# Designing a nanobody against a cyanobacterial single-stranded DNA-binding protein

The target was a single-stranded DNA-binding protein from Cyanophyceae, one of a family that protects exposed DNA during replication and repair. Its binding site combined a strand region, a neighbouring helix and part of the acidic tail.

Target sequence: MNNVMIIGHLGGDPEVKYFESGACTSRMLVYLNERYMKNGERQESTHRIPVEVWGKSAEYVANYLRQGSHVAVMGSLTEARWTDQATGENRSRLMVKALRVDNLTPKAGDQANDDNDGYEDEEF

Starting nanobody: QVQLQESGGGLVQAGGSLRLSCAVSGITFRNANIYWYRQAPGKQRELVAIILINGRTYYADSAKGRFTISRDNTKNTVYLQMDNLKPEDTAVYYCNARYRGRQYWGQGTQVTVSS

In silico complex, binder last:
Amino acid sequence: MNNVMIIGHLGGDPEVKYFESGACTSRMLVYLNERYMKNGERQESTHRIPVEVWGKSAEYVANYLRQGSHVAVMGSLTEARWTDQATGENRSRLMVKALRVDNLTPKAGDQANDDNDGYEDEEF
Amino acid sequence: QVQLQESGGGLVQAGGSLRLSCAVSGITFRNANIYWYRQAPGKQRELVAIILINGRTYYADSAKGRFTISRDNTKNTVYLQMDNLKPEDTAVYYCNARYRGRQYWGQGTQVTVSS
Repeated sequence: MNNVMIIGHLGGDPEVKYFESGACTSRMLVYLNERYMKNGERQESTHRIPVEVWGKSAEYVANYLRQGSHVAVMGSLTEARWTDQATGENRSRLMVKALRVDNLTPKAGDQANDDNDGYEDEEF
Repeated sequence: QVQLQESGGGLVQAGGSLRLSCAVSGITFRNANIYWYRQAPGKQRELVAIILINGRTYYADSAKGRFTISRDNTKNTVYLQMDNLKPEDTAVYYCNARYRGRQYWGQGTQVTVSS
């Protein structure tokens, strides 16, 4: 079982790539804030979680999410690997491959229902 | 009933320009992503350009630098400006709208580029 569930805010606009077939991916950086007490004082730490999503959800993300969007992400933990072309070093990065991205941002003016209805057909 | 109507195709000499239009009715146009595809005889349909509801655009490598997609939400119309046309751009060009999880297609407009 490999399940990740996070709630946070986007640190920037999603990065979208389209392929020749019309398939797309979106990448996001999700910021998680944790608050805790240290020596009687409130402290805060921030975690930046890279998230990638494919298909219809990627297009939803591209259309409707932006820097500061409040999101819930459900997916699995994965390791992206590549070779650094400049140095020849093998590199890796943990990331979340999202199965579902929910927009939790409060909506100004009420047109948001159209935005969510058509993109949620993906199965686990 | 959703309708997409392409126009602006035709015959043009290599190096010339055409502007395709896609008029869309029957949906809330400002909430639709619009795609241009093309299909040459005997070949697979391929993506040319996209314009999203937020105005972001994407171009296939074959179109970058020569083609410009734009939209006018007051006229419910998407445009594809095609400059420096080449014979390999000859194809039927299709407008596609993606709206609320459904896709809608126009009938296509023929673009023919002679050498």

Residues were numbered sequentially along each chain, without an antibody numbering scheme. On the target, the strand region presented V16, Y18, E20 and G22, and the helix presented K56, E59, A62, N63 and Y64. The starting binder met this surface mainly through CDR1, CDR2 and nearby framework residues.

All structures and changes in binding were computed, with none measured. Each design was built on the best one so far, the incumbent, and compared with it.

## Y35H and I53L

The first design combined Y35H in CDR1 with I53L in CDR2, for a predicted gain. Histidine kept the tyrosine's hydrogen bond to target E59 but gave up its packing against target Y18. Leucine lay against target N63 and Y64, as isoleucine had. This design alone could not say which substitution mattered, and both were carried forward.

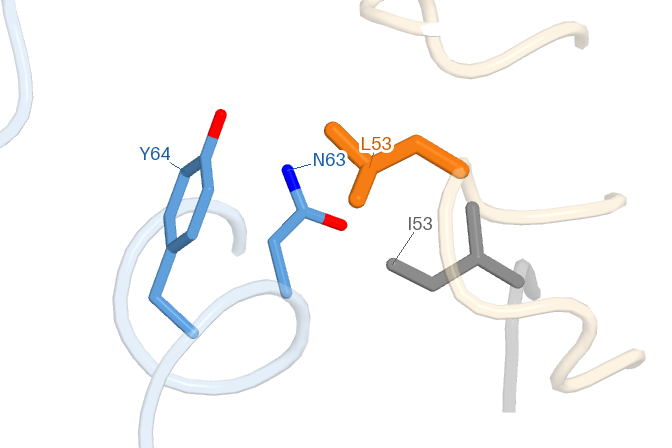
I53L beside target N63 and Y64, with the old side chain in gray, the new one in orange and target residues in blue. In every panel, a dashed line is a polar contact in that particular model; the text goes by what most predictions agree on, which may be fewer bonds.

## L52F and R100K

Pairing L52F in CDR2 with R100K in CDR3 was expected to reduce affinity sharply. Binder L52 had rested on target A62, while R100 had grazed N116 and Y119 in the target's tail. The variant could not be placed reliably. A phenyl ring may have been too bulky beside A62, but the two effects were inseparable, and neither substitution was kept.

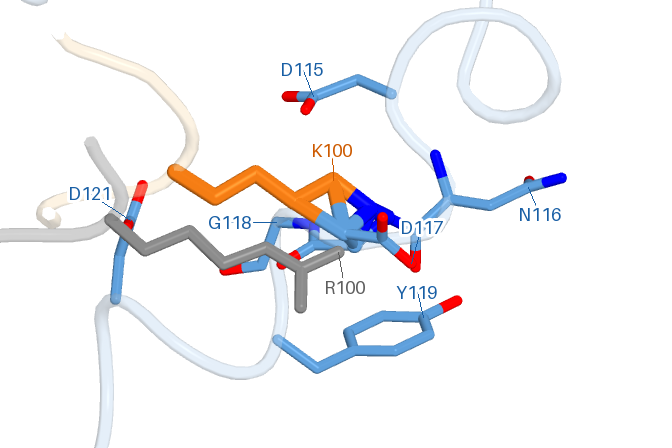
R100K near the target's tail, including N116, D117 and Y119.

## R100E

On its own, R100E was expected to help. The arginine's glancing contacts with target N116 and Y119 disappeared, and glutamate found no lasting partner. The contacts did not explain the gain, and a new negative charge near an acidic tail offered no obvious advantage. This design became the incumbent.

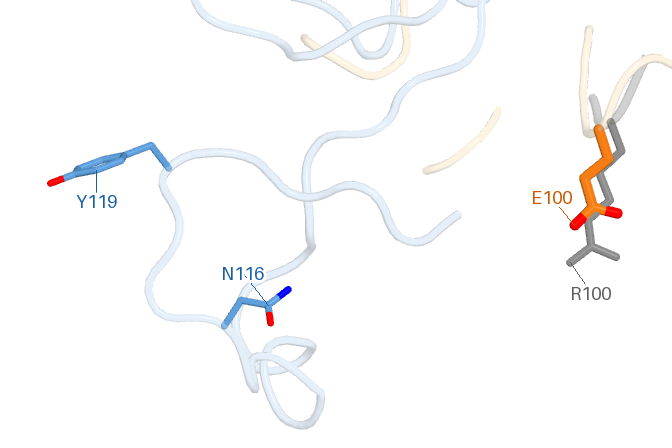
R100E with target N116 and Y119.

## H35K and R56Y

H35K in CDR1 and R56Y in CDR2 together brought a large predicted loss. Binder H35 had hydrogen-bonded to target E59, and R56 had brushed target P14, V16 and A62. No dependable complex emerged afterwards. Lysine can pair with glutamate, but it differs from histidine in reach and shape; either that or the new tyrosine could have been responsible. The incumbent stood.

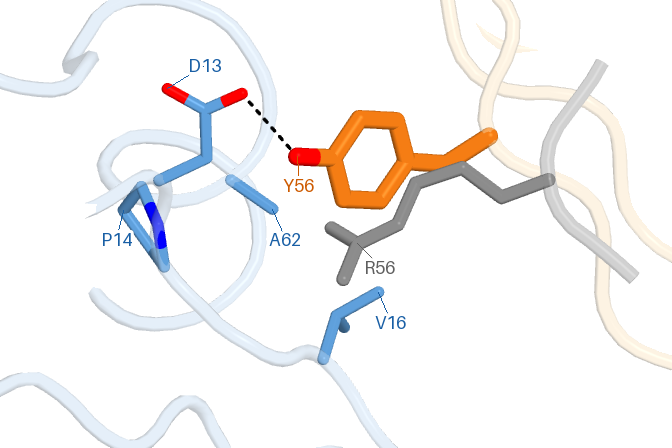
R56Y among target D13, P14, V16 and A62.

## I50W

The CDR2 substitution I50W was expected to hurt. Like isoleucine, tryptophan contacted target Y18, but the surrounding interface shifted. Binder H35 now touched Y18, and R56 formed a salt bridge with target D13, while N33 and H35 both lost their hydrogen bonds to target E59. The new contacts apparently did not repay that loss, and I50 was retained.

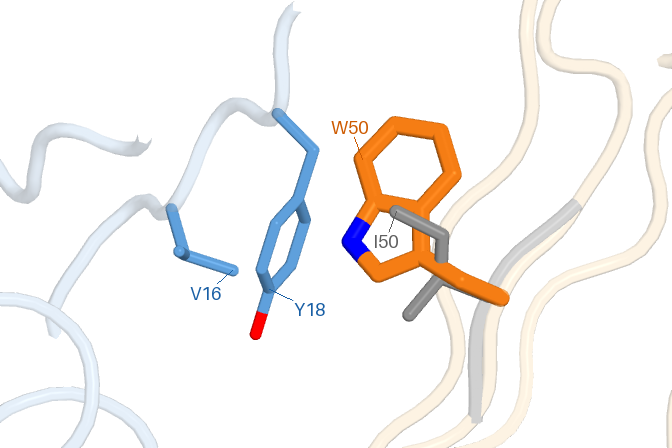
I50W with target V16 and Y18, the old binder overlaid on the new pose.

## R98F

With R98F in CDR3, predicted affinity fell steeply. The arginine had formed a salt bridge with target E59, which an uncharged phenyl ring cannot replace, and the variant had no trustworthy binding position. As a lone substitution, it suggested that a positive partner for E59 was important. R98 stayed.

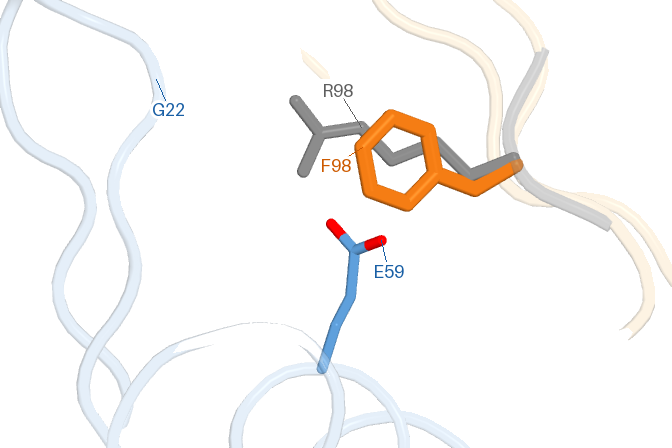
R98F near target G22 and E59, the variant overlaid on the earlier design's pose.

## H35W

Placing tryptophan in CDR1, H35W, was expected to hurt badly. The larger ring packed against target Y18 and G22 but lost the hydrogen bond to E59. Packing also disappeared between binder N33 and target E59, binder Y37 and target G22, and binder L47 and target Y18. The extra bulk seemed to disturb its neighbours, and the design was set aside.

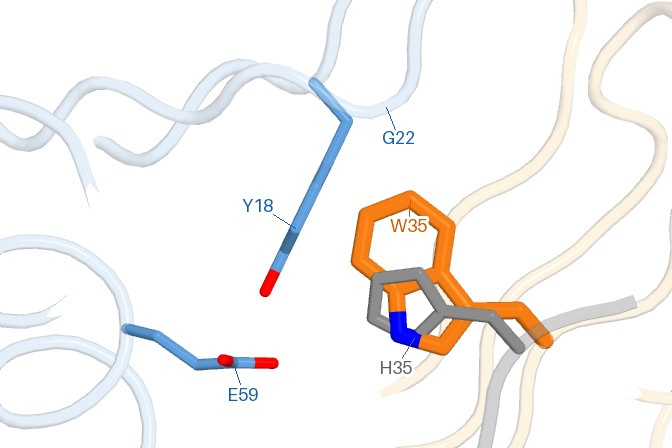
H35W with target Y18, G22 and E59.

## L52V and Y58V

Two CDR2 substitutions, L52V and Y58V, produced a severe predicted loss. Binder L52 had covered target A62, and Y58 had lain across target V16 and Y18. The variant's placement was too uncertain to interpret. Valine may have been too short to reach these surfaces, although neither substitution was tested alone. Both were dropped.

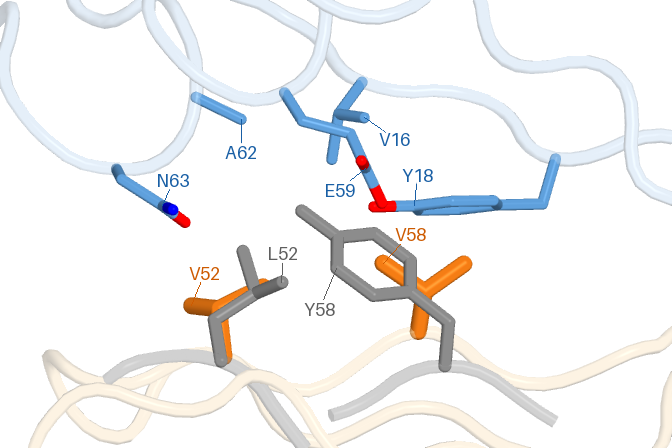
L52V and Y58V facing target V16, Y18, E59, A62 and N63.

## H35Y

Restoring the original tyrosine through H35Y was expected to reduce affinity. Tyrosine still hydrogen-bonded to target E59, but binder N33 lost both its hydrogen bond and its packing there. The compact histidine probably let both residues engage the glutamate. This reversal supported a contribution from Y35H in the first design, and H35 remained.

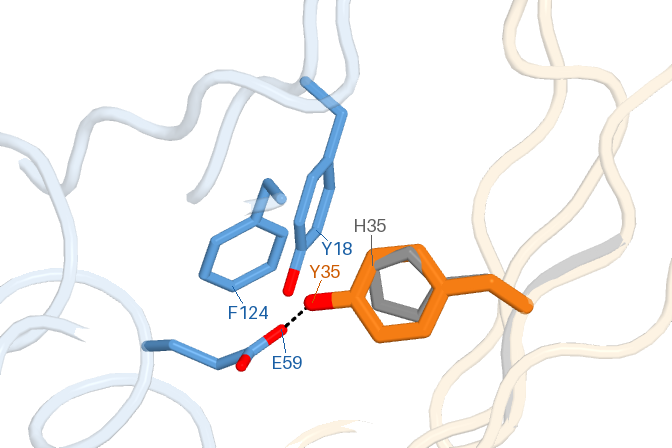
H35Y with target Y18, E59 and F124, the old binder overlaid on the new pose.

## H35Y and Y58W

Combining H35Y with Y58W in CDR2 gave a predicted loss. Again Y35 bonded to target E59 while binder N33 lost hold of it. Tryptophan at 58 contacted target K17 and Y18 instead of V16 and Y18, and binder Y37 came away from target G22. Since H35Y was unfavorable alone, the result showed only that Y58W did not rescue it. Neither was adopted.

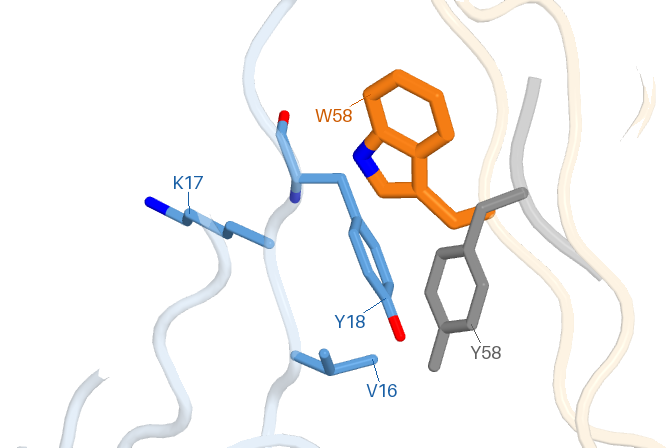
Y58W beside target V16, K17 and Y18.

## R56V

Shortening a CDR2 side chain with R56V was expected to hurt. Arginine had only skimmed target P14, V16 and A62, and valine made no persistent contact. Even light contacts may have been useful, or the charge may have mattered. The incumbent kept R56.

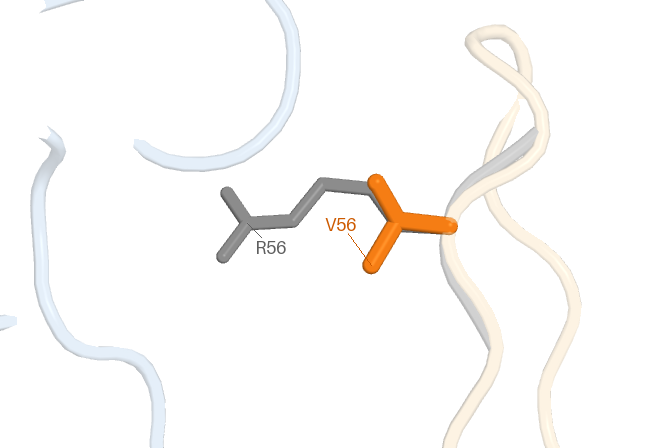
R56V, the old binder overlaid on the new pose, with no target residue close enough to draw.

## N33S and L53E

The design carrying N33S in CDR1 and L53E in CDR2 showed a large predicted loss. Binder N33 had hydrogen-bonded to target E59 and N63, and L53 had leaned on target N63 and Y64. No reliable arrangement was found for the variant. Serine may have been too short to bridge two partners, and glutamate may have suited a packing role poorly. Both were discarded, with the blame unresolved.

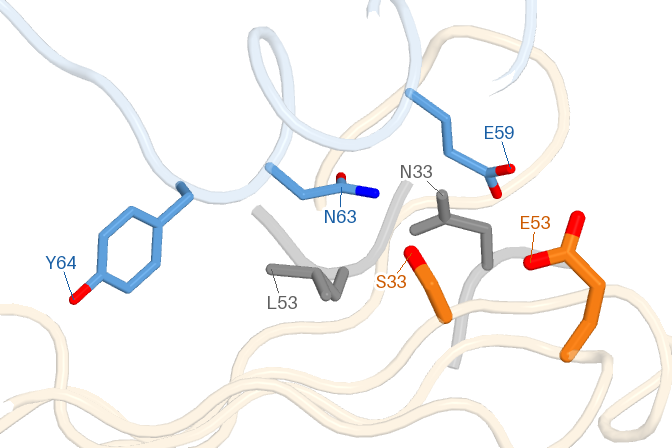
N33S and L53E with target E59, N63 and Y64.

## I50K

Introducing a charge in CDR2 with I50K was expected to reduce affinity greatly. Isoleucine had packed against target Y18, and the lysine variant had no convincing fit. The cost of partly burying a charge was a plausible cause. Taken with I50W, this pointed to a hydrophobic side chain of moderate size, and isoleucine stayed.

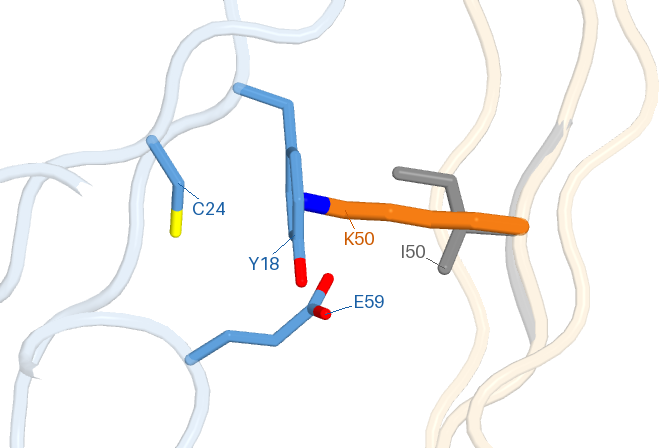
I50K near target Y18, C24 and E59, the variant overlaid on the earlier design's pose.

## Y58F

Removing a hydroxyl through Y58F was expected to enhance affinity. Phenylalanine preserved the packing against target V16 and Y18. The tyrosine had hydrogen-bonded to the backbone of Y18 in the starting design, but no longer did so in the incumbent. An unpaired hydroxyl is costly to take out of water, which may explain the preference for a plain ring. F58 was carried forward.

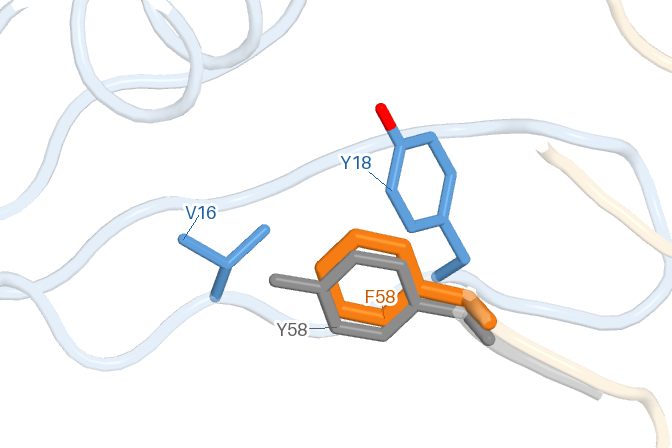
Y58F against target V16 and Y18.

## R56M

The CDR2 substitution R56M led to a predicted loss. In the new incumbent, R56 rested against target V16, whereas methionine merely grazed A62. Neither valine nor methionine had matched arginine, suggesting that hydrophobicity could not replace its reach or polar end. R56 was again retained.

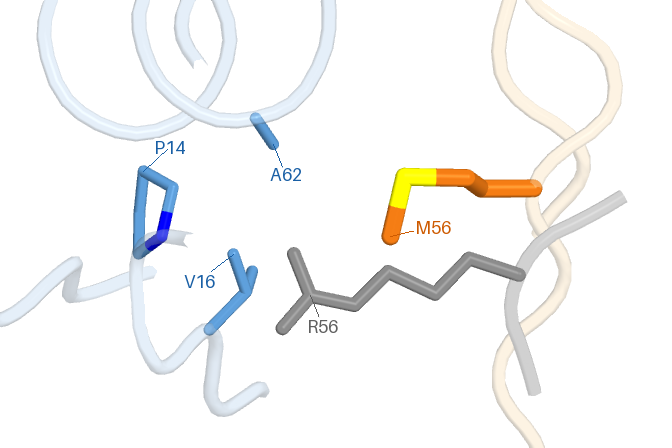
R56M with target P14, V16 and A62.

## I34M and T57I

Together, I34M in CDR1 and T57I in CDR2 were expected to help. Neither position touched the target consistently, before or after, but binder R98 gained a hydrogen bond to the backbone of target G22. An indirect adjustment of the loops was possible, though neither substitution could be credited individually. Both entered the incumbent.

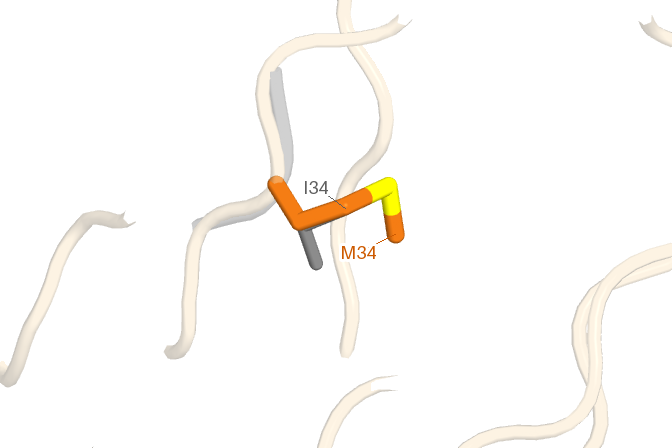
I34M, the old binder overlaid on the new pose, with no target residue near enough to show.

## G101P

In CDR3, G101P was expected to reduce affinity. The glycine backbone had hydrogen-bonded to target K56, which proline only brushed. Proline restricts backbone shape and lacks an amide hydrogen, so it may have been unable to support that bond. Binder L52 and N54 gained packing against target N63, apparently without compensating. G101 remained.

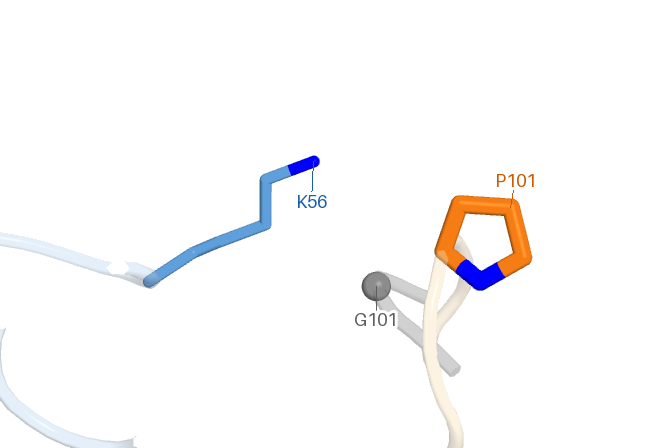
G101P beside target K56.

## N54L and R56W

The CDR2 pair N54L and R56W brought a heavy predicted loss. Binder N54 had hydrogen-bonded to the backbone of target A62 and N63, while R56 had contacted target V16, close to the like-charged R66. The variant could not be positioned with confidence. Leucine's side chain cannot make those bonds, and tryptophan may have fitted poorly, so either could have contributed. Neither was kept.

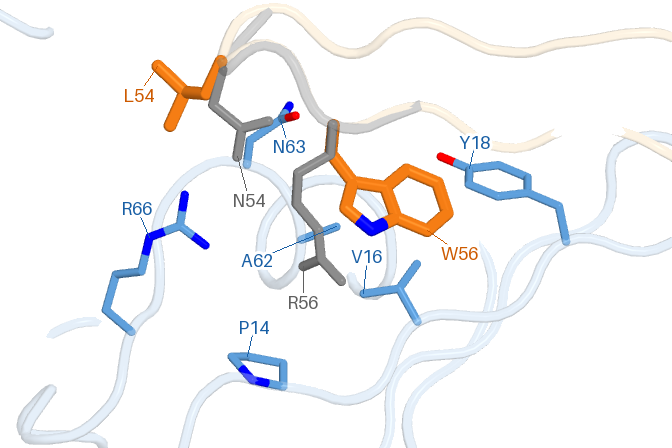
N54L and R56W near target V16, A62, N63 and R66, the variant overlaid on the earlier design's pose.

## The resulting design

The best design arose from the I34M and T57I step and carried I34M, Y35H, I53L, T57I, Y58F and R100E. It showed a large predicted gain over the start, with a confidently modelled interface.

Final sequence: QVQLQESGGGLVQAGGSLRLSCAVSGITFRNANMHWYRQAPGKQRELVAIILLNGRIFYADSAKGRFTISRDNTKNTVYLQMDNLKPEDTAVYYCNARYEGRQYWGQGTQVTVSS

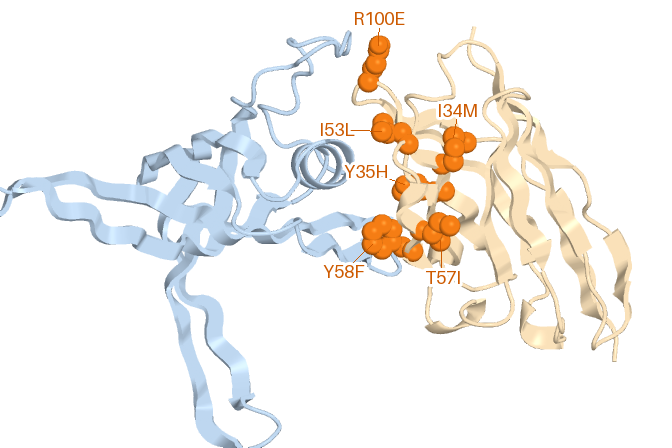
The final complex, with the target in pale blue, the binder in pale orange and side chains that differ from the start as orange spheres.

## What this target wanted from a binder

The predictions favored a polar group around target E59: asparagine at binder position 33, compact histidine at 35 and positively charged arginine at 98. Against target Y18 they favored a medium-sized hydrophobic residue at 50 and a plain phenyl ring at 58, which also covered V16. Arginine was preferred at 56 and glycine at 101.

Along the target helix, the best design used leucines at 52 and 53 for packing and asparagine at 54 for hydrogen bonds to the backbone. These positions, like 33, were changed only in pairs, so their requirements were less certain. Framework L47, never varied, held a backbone hydrogen bond to target E20.

The predictions argued against larger rings at 35, bulk or positive charge at 50, hydrophobic replacements at 56 or 98, and proline at 101. They favored modest changes within the interface, together with substitutions at positions that made little or no contact with the target.